Mutating a minibinder against an AsnC family transcriptional regulator

The target, an AsnC family transcriptional regulator from Oscillospiraceae: MEQLLKILENNARLPVEDIAAMLGKSPAEVSAMMDLARAQGLIKGYKTLVDWEKAGVDRVEAVIELHVSPKKSRGFDEIANTIASFDEVESVLLMSGGYDLQLVIKGKTFQEIALFVAKRLSPLDDVLSTATHFVLRTYKREGKLYQMDEIDERELL

The starting minibinder, 93 residues long: GSPSRKRVVEAGNVRLSIETAKVPSPDDDDDDEVTVVVLDIEVENPKEKPSKEDVRRLVRELREQLEELGVDEDEVEEVVDGFRAFAEELRKQ

Predicted structure:
């Protein structure tokens, strides 16, 4: 099972026959292992990594640092799950260090992201502070290089 | 980078950190440099909304710092308008 998950993490689009050859198993065995891994929640889904800048589509991304209050005695799970329910939020992580939660948010413009922070995050009862840091350039994501020969600078403001 | 290019603007519970960097064009043969504006927004106790006077001060000082850093007028207005919309939304809370 662990070897199958490592193969899929690197390339989820490999034909089942190729995965079977790599594992020394039949294609039917591999298909059954994949179905089981999904049913058990070991596989959370599949995602295509897209270089939207290279595709000519304007996108803005921000990393948000949150301090949240433990005063409610509900722990971090309640507020993290509330934030995770927002479609604009790509990532929510509980952090060791100088802040409690790290978010990744995507939008079309600086203003759209800023308004999301003000409208959806700032009103939450447990939020003590927000810090919004805009991503200027992506070099590598999920182990994949975002190599560009040219950069469209019109959207870096 | 140059330490003289980082600017901080504060009023009430809002702190802006403003910086520019010149980034070479992606083409080696291109003589043009592109200036990138870096704006970080920090808010303490966001349920304590900033006053109208704090927002006016932040907007005025943000514009002044962007202009002193040599940011193009159209880019200044875009950043300032975006921040003003953010600050007005905080005040609605």
């Amino acid at each position: 099972m662990e070897q199958l998950l490592k193969i899929l993490e690197n390339n989820a689009r490999l034909p089942v026959e190729d995965i079977a050859a790599m594992l020394g198993k039949s294609p039917a065995e591999v298909s059954a292992m994949m179905d089981l891994a999904r049913a058990q929640g070991l596989i959370k889904g599949y995602k295509t990594l897209v270089d939207w800048e290279k595709a000519g589509v304007d996108r803005v991304e921000a990393v948000i640092e949150l301090h949240v209050s433990p005063k409610k005695s509900r722990g971090f799970d309640e507020i993290a799950n509330t934030i995770a329910s927002f479609d604009e939020v790509e990532s929510v992580l509980l952090m060791s260090g100088g802040y409690d939660l790290q978010l990744v948010i995507k939008g079309k413009t600086f203003q759209e992201i800023a308004l999301f922070v003000a409208k959806r995050l700032s009103p939450l009862d447990d939020v003590l502070s927000t810090a919004t840091h805009f991503v200027l350039r992506t070099y590598k994501r999920e182990g994949k290089l975002y190599q560009m020969d040219e950069i469209d600078e019109r959207e870096l403001l | 980078g140059s330490p003289s290019r980082k600017r901080v603007v504060e009023a009430g519970n809002v702190r802006l950190s403003i910086e520019t960097a010149k980034v070479p064009s992606p083409d080696d043969d291109d003589d043009d440099e592109v200036t990138v504006v870096v704006l970080d927004i920090e808010v303490e106790n966001p349920k304590e909304k900033p006053s109208k006077e704090d927002v006016r001060r932040l907007v005025r000082e943000l514009r002044e710092q962007l202009e002193e850093l040599g940011v193009d007028e159209d880019e200044v207005e875009e950043v300032v308008d975006g921040f003003r919309a953010f600050a007005e939304e905080l005040r609605k809370q």

The site combined a target strand, L128 to F134, with a helical face running from F110 to S122 and the adjoining loops. The binder's third strand paired with the target strand through backbone hydrogen bonds, while its second helix lay against the helical face. All structures and binding outcomes here were computed, not measured.

1. The bottom line on E89I was far poorer predicted binding. In the binder's second helix, E89 had rested against target L115, A118 and K119. With isoleucine the binder could not be placed reliably, so there were no new contacts to inspect. A flexible, acidic side chain may suit the neighbourhood of K119 better than a branched hydrocarbon. The starting design stayed.

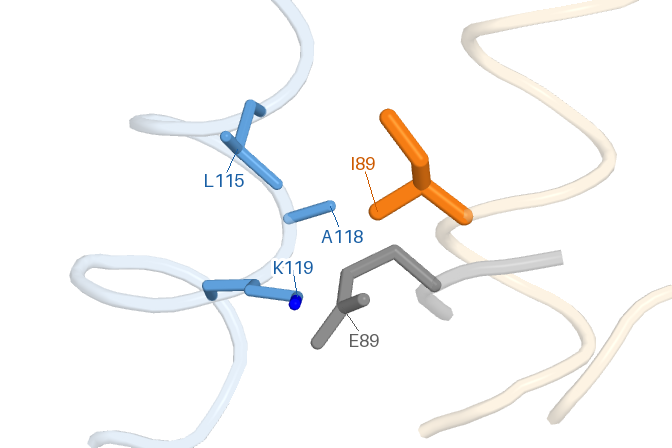
E89I beside target L115, A118 and K119, with the old side chain in gray, the new one in orange and target residues in blue. Throughout, dashed lines are the polar contacts of just the one model drawn; the description keeps to bonds found in a majority of the models.

2. As a result of F86M, predicted affinity increased. Binder F86, in the same helix, had contacted target A114, V117 and A118; methionine kept A114 and V117. Binder K47, in a loop, also gained a hydrogen bond to the backbone of target P123 and contact with D125. The more flexible methionine perhaps let the binder settle better. This became the best design so far.

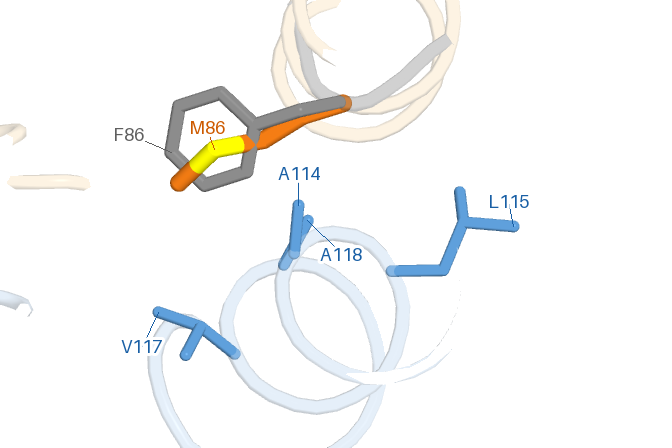
F86M with target A114, L115, V117 and A118.

3. For the candidate with V23M and P26R, the interface was predicted to bind better. On the binder's second strand, V23 had only grazed target R137, whereas the longer methionine lay against it. In the following loop, R26 kept the proline's contact with target E53 and added a salt bridge to it, although it also pressed close to the like-charged R137. Either mutation could account for the gain, and both were carried forward.

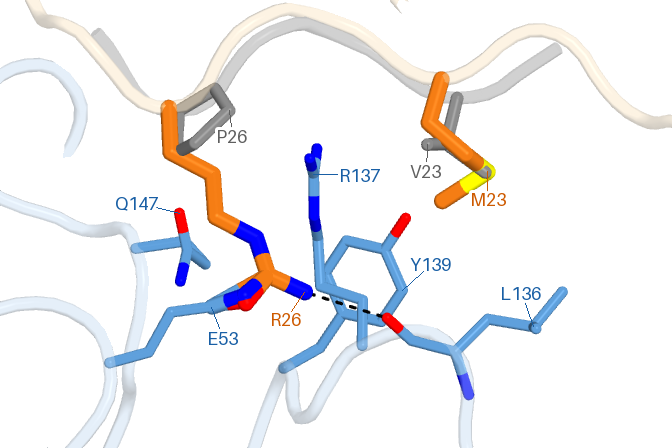
V23M and P26R among target E53, L136, R137, Y139 and Q147.

4. The V79Y change seemed to help predicted binding. Valine, in the binder's second helix, had scarcely reached target F110, but tyrosine packed against it. The larger aromatic side chain probably covered more of that hydrophobic ring. Y79 joined M23, R26 and M86 in the best design so far.

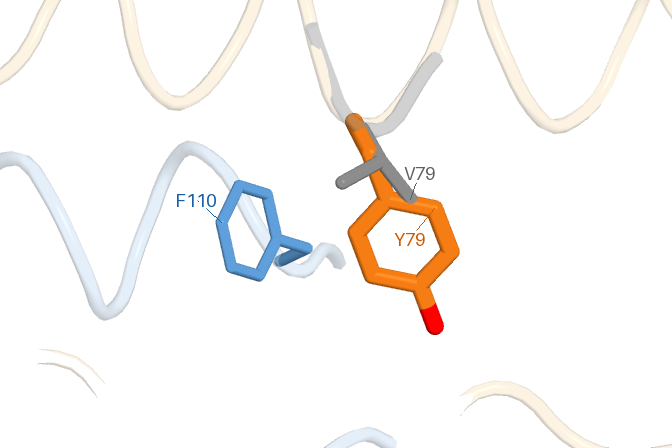
V79Y next to target F110.

5. Predicted binding after D28P was on par with that of the best design so far. Neither aspartate nor proline made lasting contact with the target from this binder loop, which may be why removing a charge and restricting the backbone mattered little. The mutation was not kept.

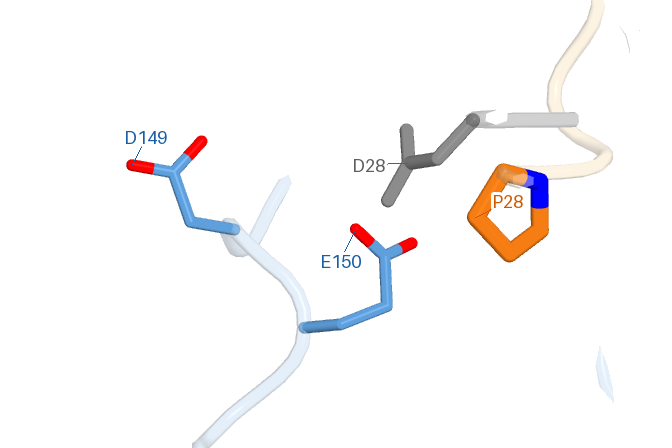
D28P with target D149 and E150.

6. Taken together, D27K and V38G left predicted binding essentially unaffected. Binder loop position 27 had no stable target contact with either charge. On the third strand, glycine gave up most of the valine's contact with target L136, while binder K47 gained packing on target D125 and lost its hydrogen bond to P123. The contacts did not explain why the loss at L136 was tolerated. Neither mutation was retained.

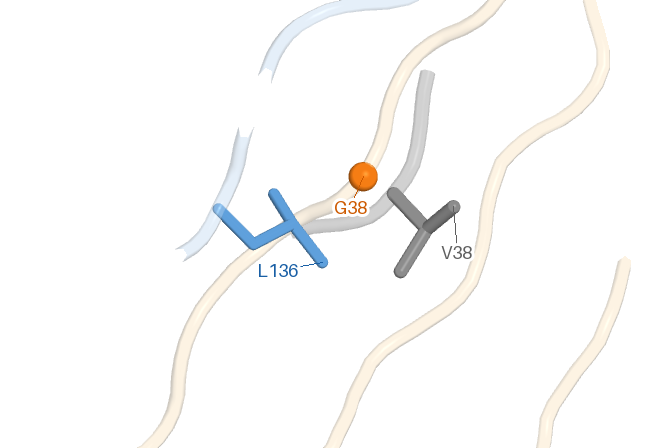
V38G beside target L136.

7. With Q93N, computed affinity held. The binder's last residue had hydrogen-bonded to the backbone of target A118 and leaned on P123; asparagine, a methylene shorter, only brushed them. These terminal contacts apparently contributed little. Q93 stayed.

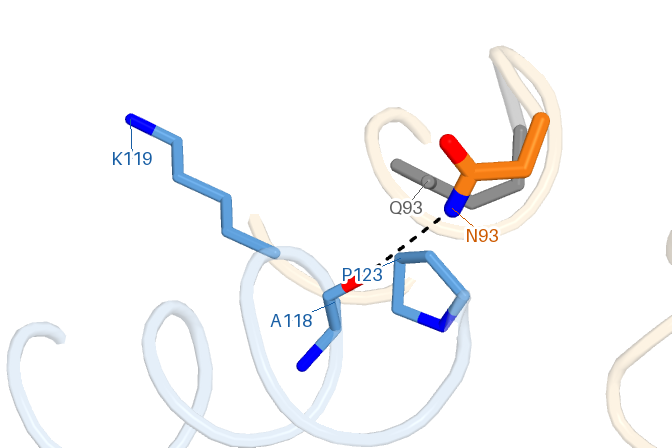
Q93N near target A118, K119 and P123.

8. The candidate combining D28P and D40T was predicted to bind no differently. Binder position 28 again had no persistent partner. On the third strand, threonine reproduced the aspartate's packing and hydrogen bond with target H133, suggesting that a small polar group sufficed without a negative charge. The pair was set aside.

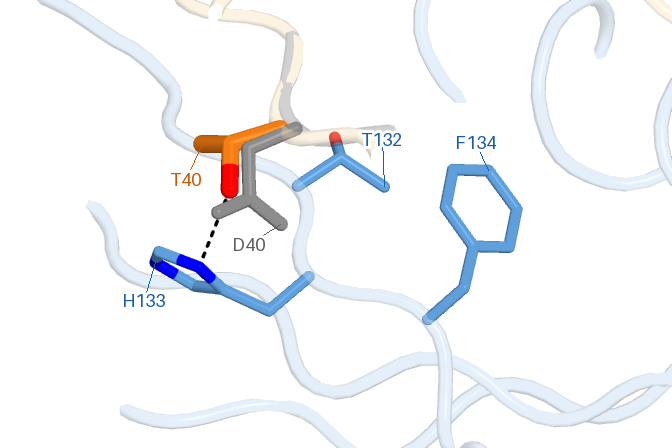
D40T with target T132, H133 and F134.

9. The L39I and E44D changes, both on the binder's third strand, seemed to do nothing to predicted binding. L39 had packed against target F110, whereas isoleucine merely skimmed T132 and F134. Either acid at position 44 lay at the fringe of target L128 and S129. Binder R26 gained a hydrogen bond to target Q147, and binder K47 moved its hydrogen bond from the backbone of target P123 to that of D125. Gains and losses may have cancelled, and neither mutation was adopted.

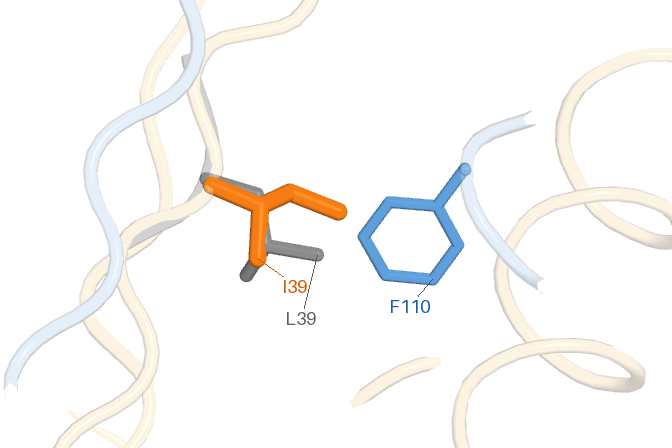
L39I beside target F110.

10. Predicted binding after I41T was far worse than that of the best design so far. This residue on the binder's third strand kept its backbone hydrogen bond with target T132 but lost its packing against F110. Threonine is smaller and more polar than isoleucine, so the likely cost was hydrophobic contact that strand pairing could not replace. I41 stayed.

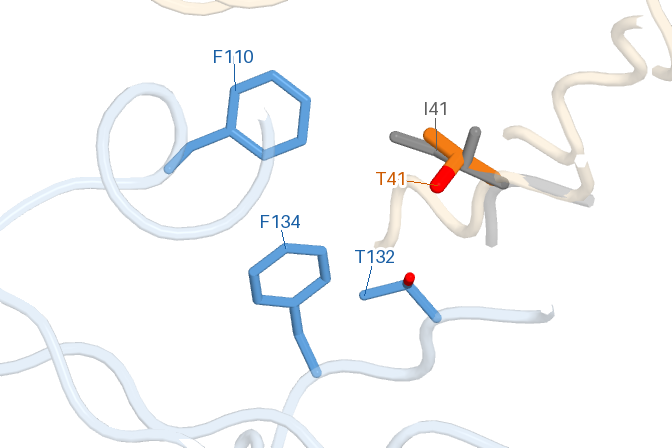
I41T with target F110, T132 and F134.

11. The verdict on S2N was no real change in predicted binding. Neither serine nor asparagine engaged the target consistently from the binder's N-terminal loop, so this polar exchange had little to act on. Serine was kept.

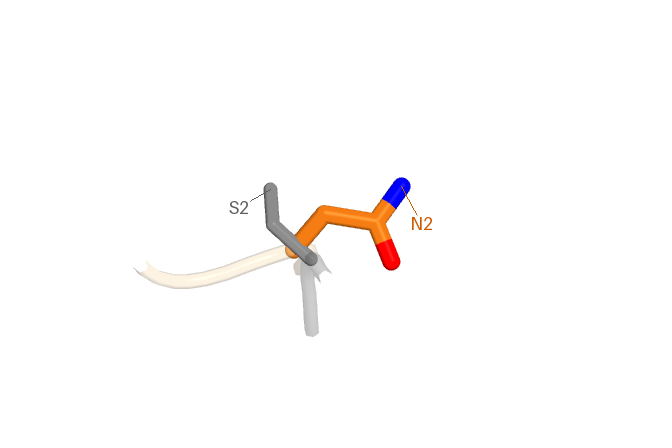
S2N, with no target residue near enough to be drawn.

12. As a result of N45I and G82F, predicted affinity fell sharply. Binder loop residue N45 had made a backbone hydrogen bond with target L128, and G82, in the second helix, had lightly touched target F110, Q111 and A114. The candidate gave no dependable model of the complex. A ring in place of glycine may have crowded the helical face, but its effect could not be separated from that of N45I. Both were discarded.

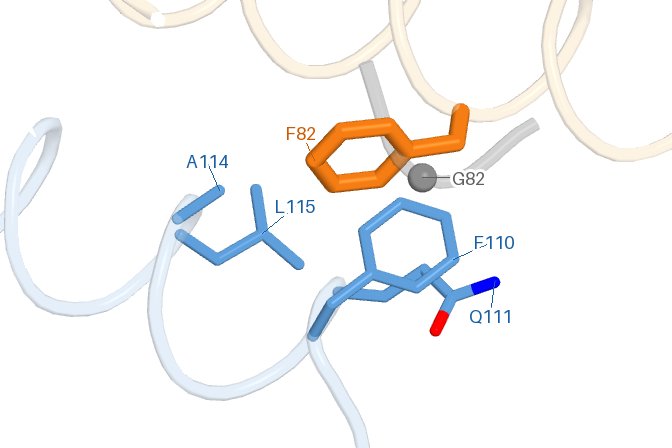
G82F with target F110, Q111, A114 and L115.

13. For the V43S and Y79F candidate, the interface was predicted to bind far worse. Serine preserved the backbone hydrogen bond from the binder's third strand to target T130, and F79 still lay against target F110. However, binder M86 lost target V117, and binder K47 shifted its hydrogen bond from target P123 to D125, against which it also packed. Losing the valine's hydrophobic bulk and strand preference may have loosened the binder, though the missing tyrosine hydroxyl could also have mattered. Neither mutation went forward.

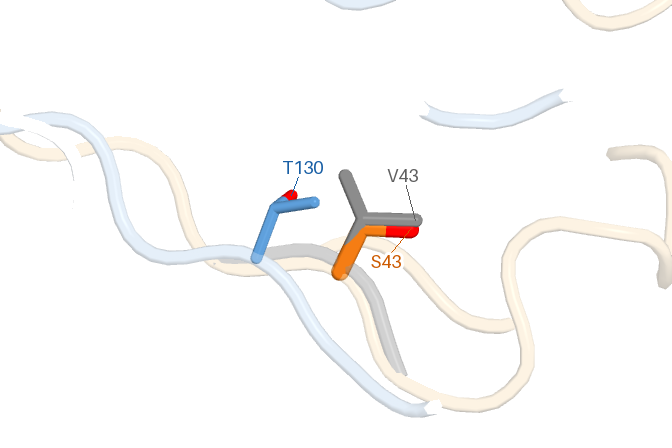
V43S beside target T130.

14. The V43Y change seemed to hurt predicted binding. Tyrosine kept the backbone bond to target T130 and reached S122. Binder E44 gained contact with target S129, and binder P46 with target V127 and L128, while K47 lost its hydrogen bond to target P123. The added contacts did not explain the decline; possibly the ring strained the fit. V43 remained.

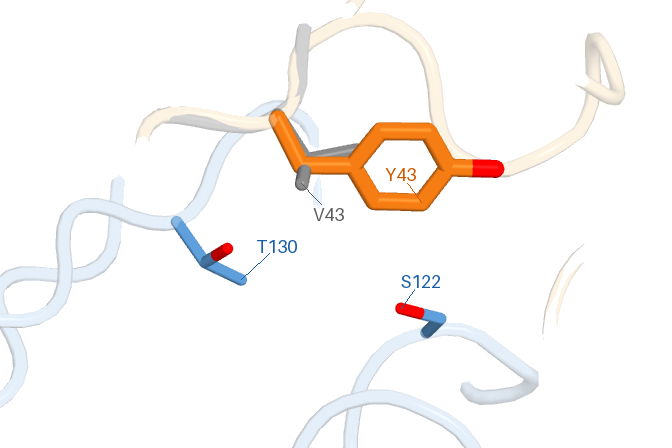
V43Y with target S122 and T130.

15. Binding after G82Y was predicted to be far worse than that of the best design so far. Tyrosine packed against target F110 and Q111, which glycine had hardly touched, but binder L39 and I41 both lost F110, and binder A85 lost target L115. The ring probably wedged the surfaces apart, a reading consistent with the earlier candidate containing G82F. Glycine was retained.

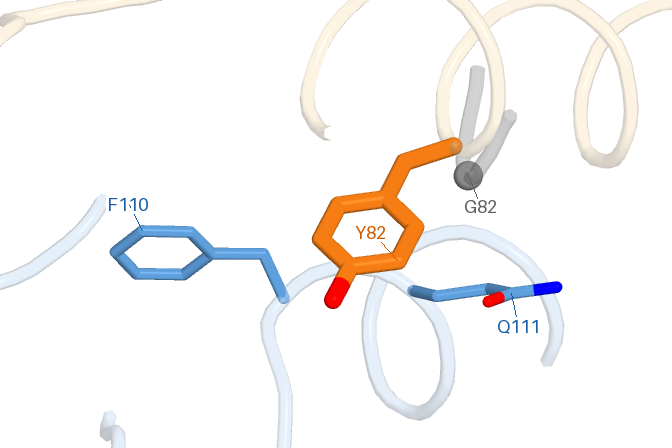
G82Y beside target F110 and Q111.

The best design overall was candidate 4, carrying V23M, P26R, V79Y and F86M, and it was predicted to bind far better than the start.

Its sequence: GSPSRKRVVEAGNVRLSIETAKMPSRDDDDDDEVTVVVLDIEVENPKEKPSKEDVRRLVRELREQLEELGVDEDEVEEYVDGFRAMAEELRKQ

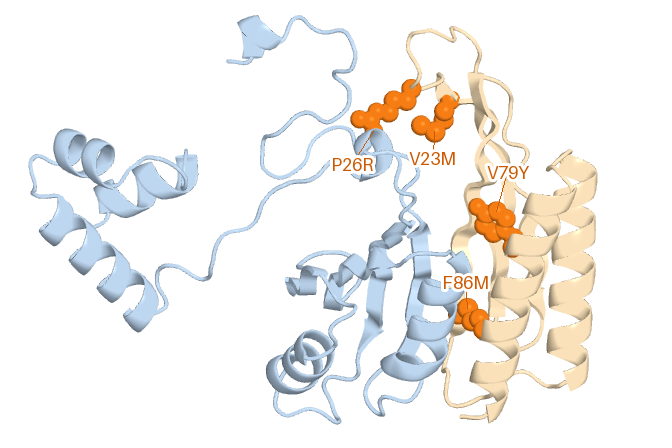
The final complex, with the target in pale blue, the binder in pale orange and the side chains that differ from the start as orange spheres.

Against this target, the predictions favored backbone pairing from binder I41, V43 and N45 to target T132, T130 and L128, supported by closely fitted hydrophobic side chains. Target F110 was best served by isoleucine at binder position 41 and an aromatic tyrosine at 79, and target A114 and V117 by a flexible methionine at 86. At the edge of the site, binder M23 and R26 were favored as a pair: in the final model, methionine lay on target L136 and R137, and arginine formed salt bridges with target D51 and E53.

The candidates altered at binder positions 2, 27, 28, 38, 39, 40, 44 and 93 showed little predicted change. The predictions favored keeping glycine at 82, valine at 43 and glutamate at 89, and avoiding a large ring at 82 or 43, a smaller polar residue at 41, and isoleucine at 89.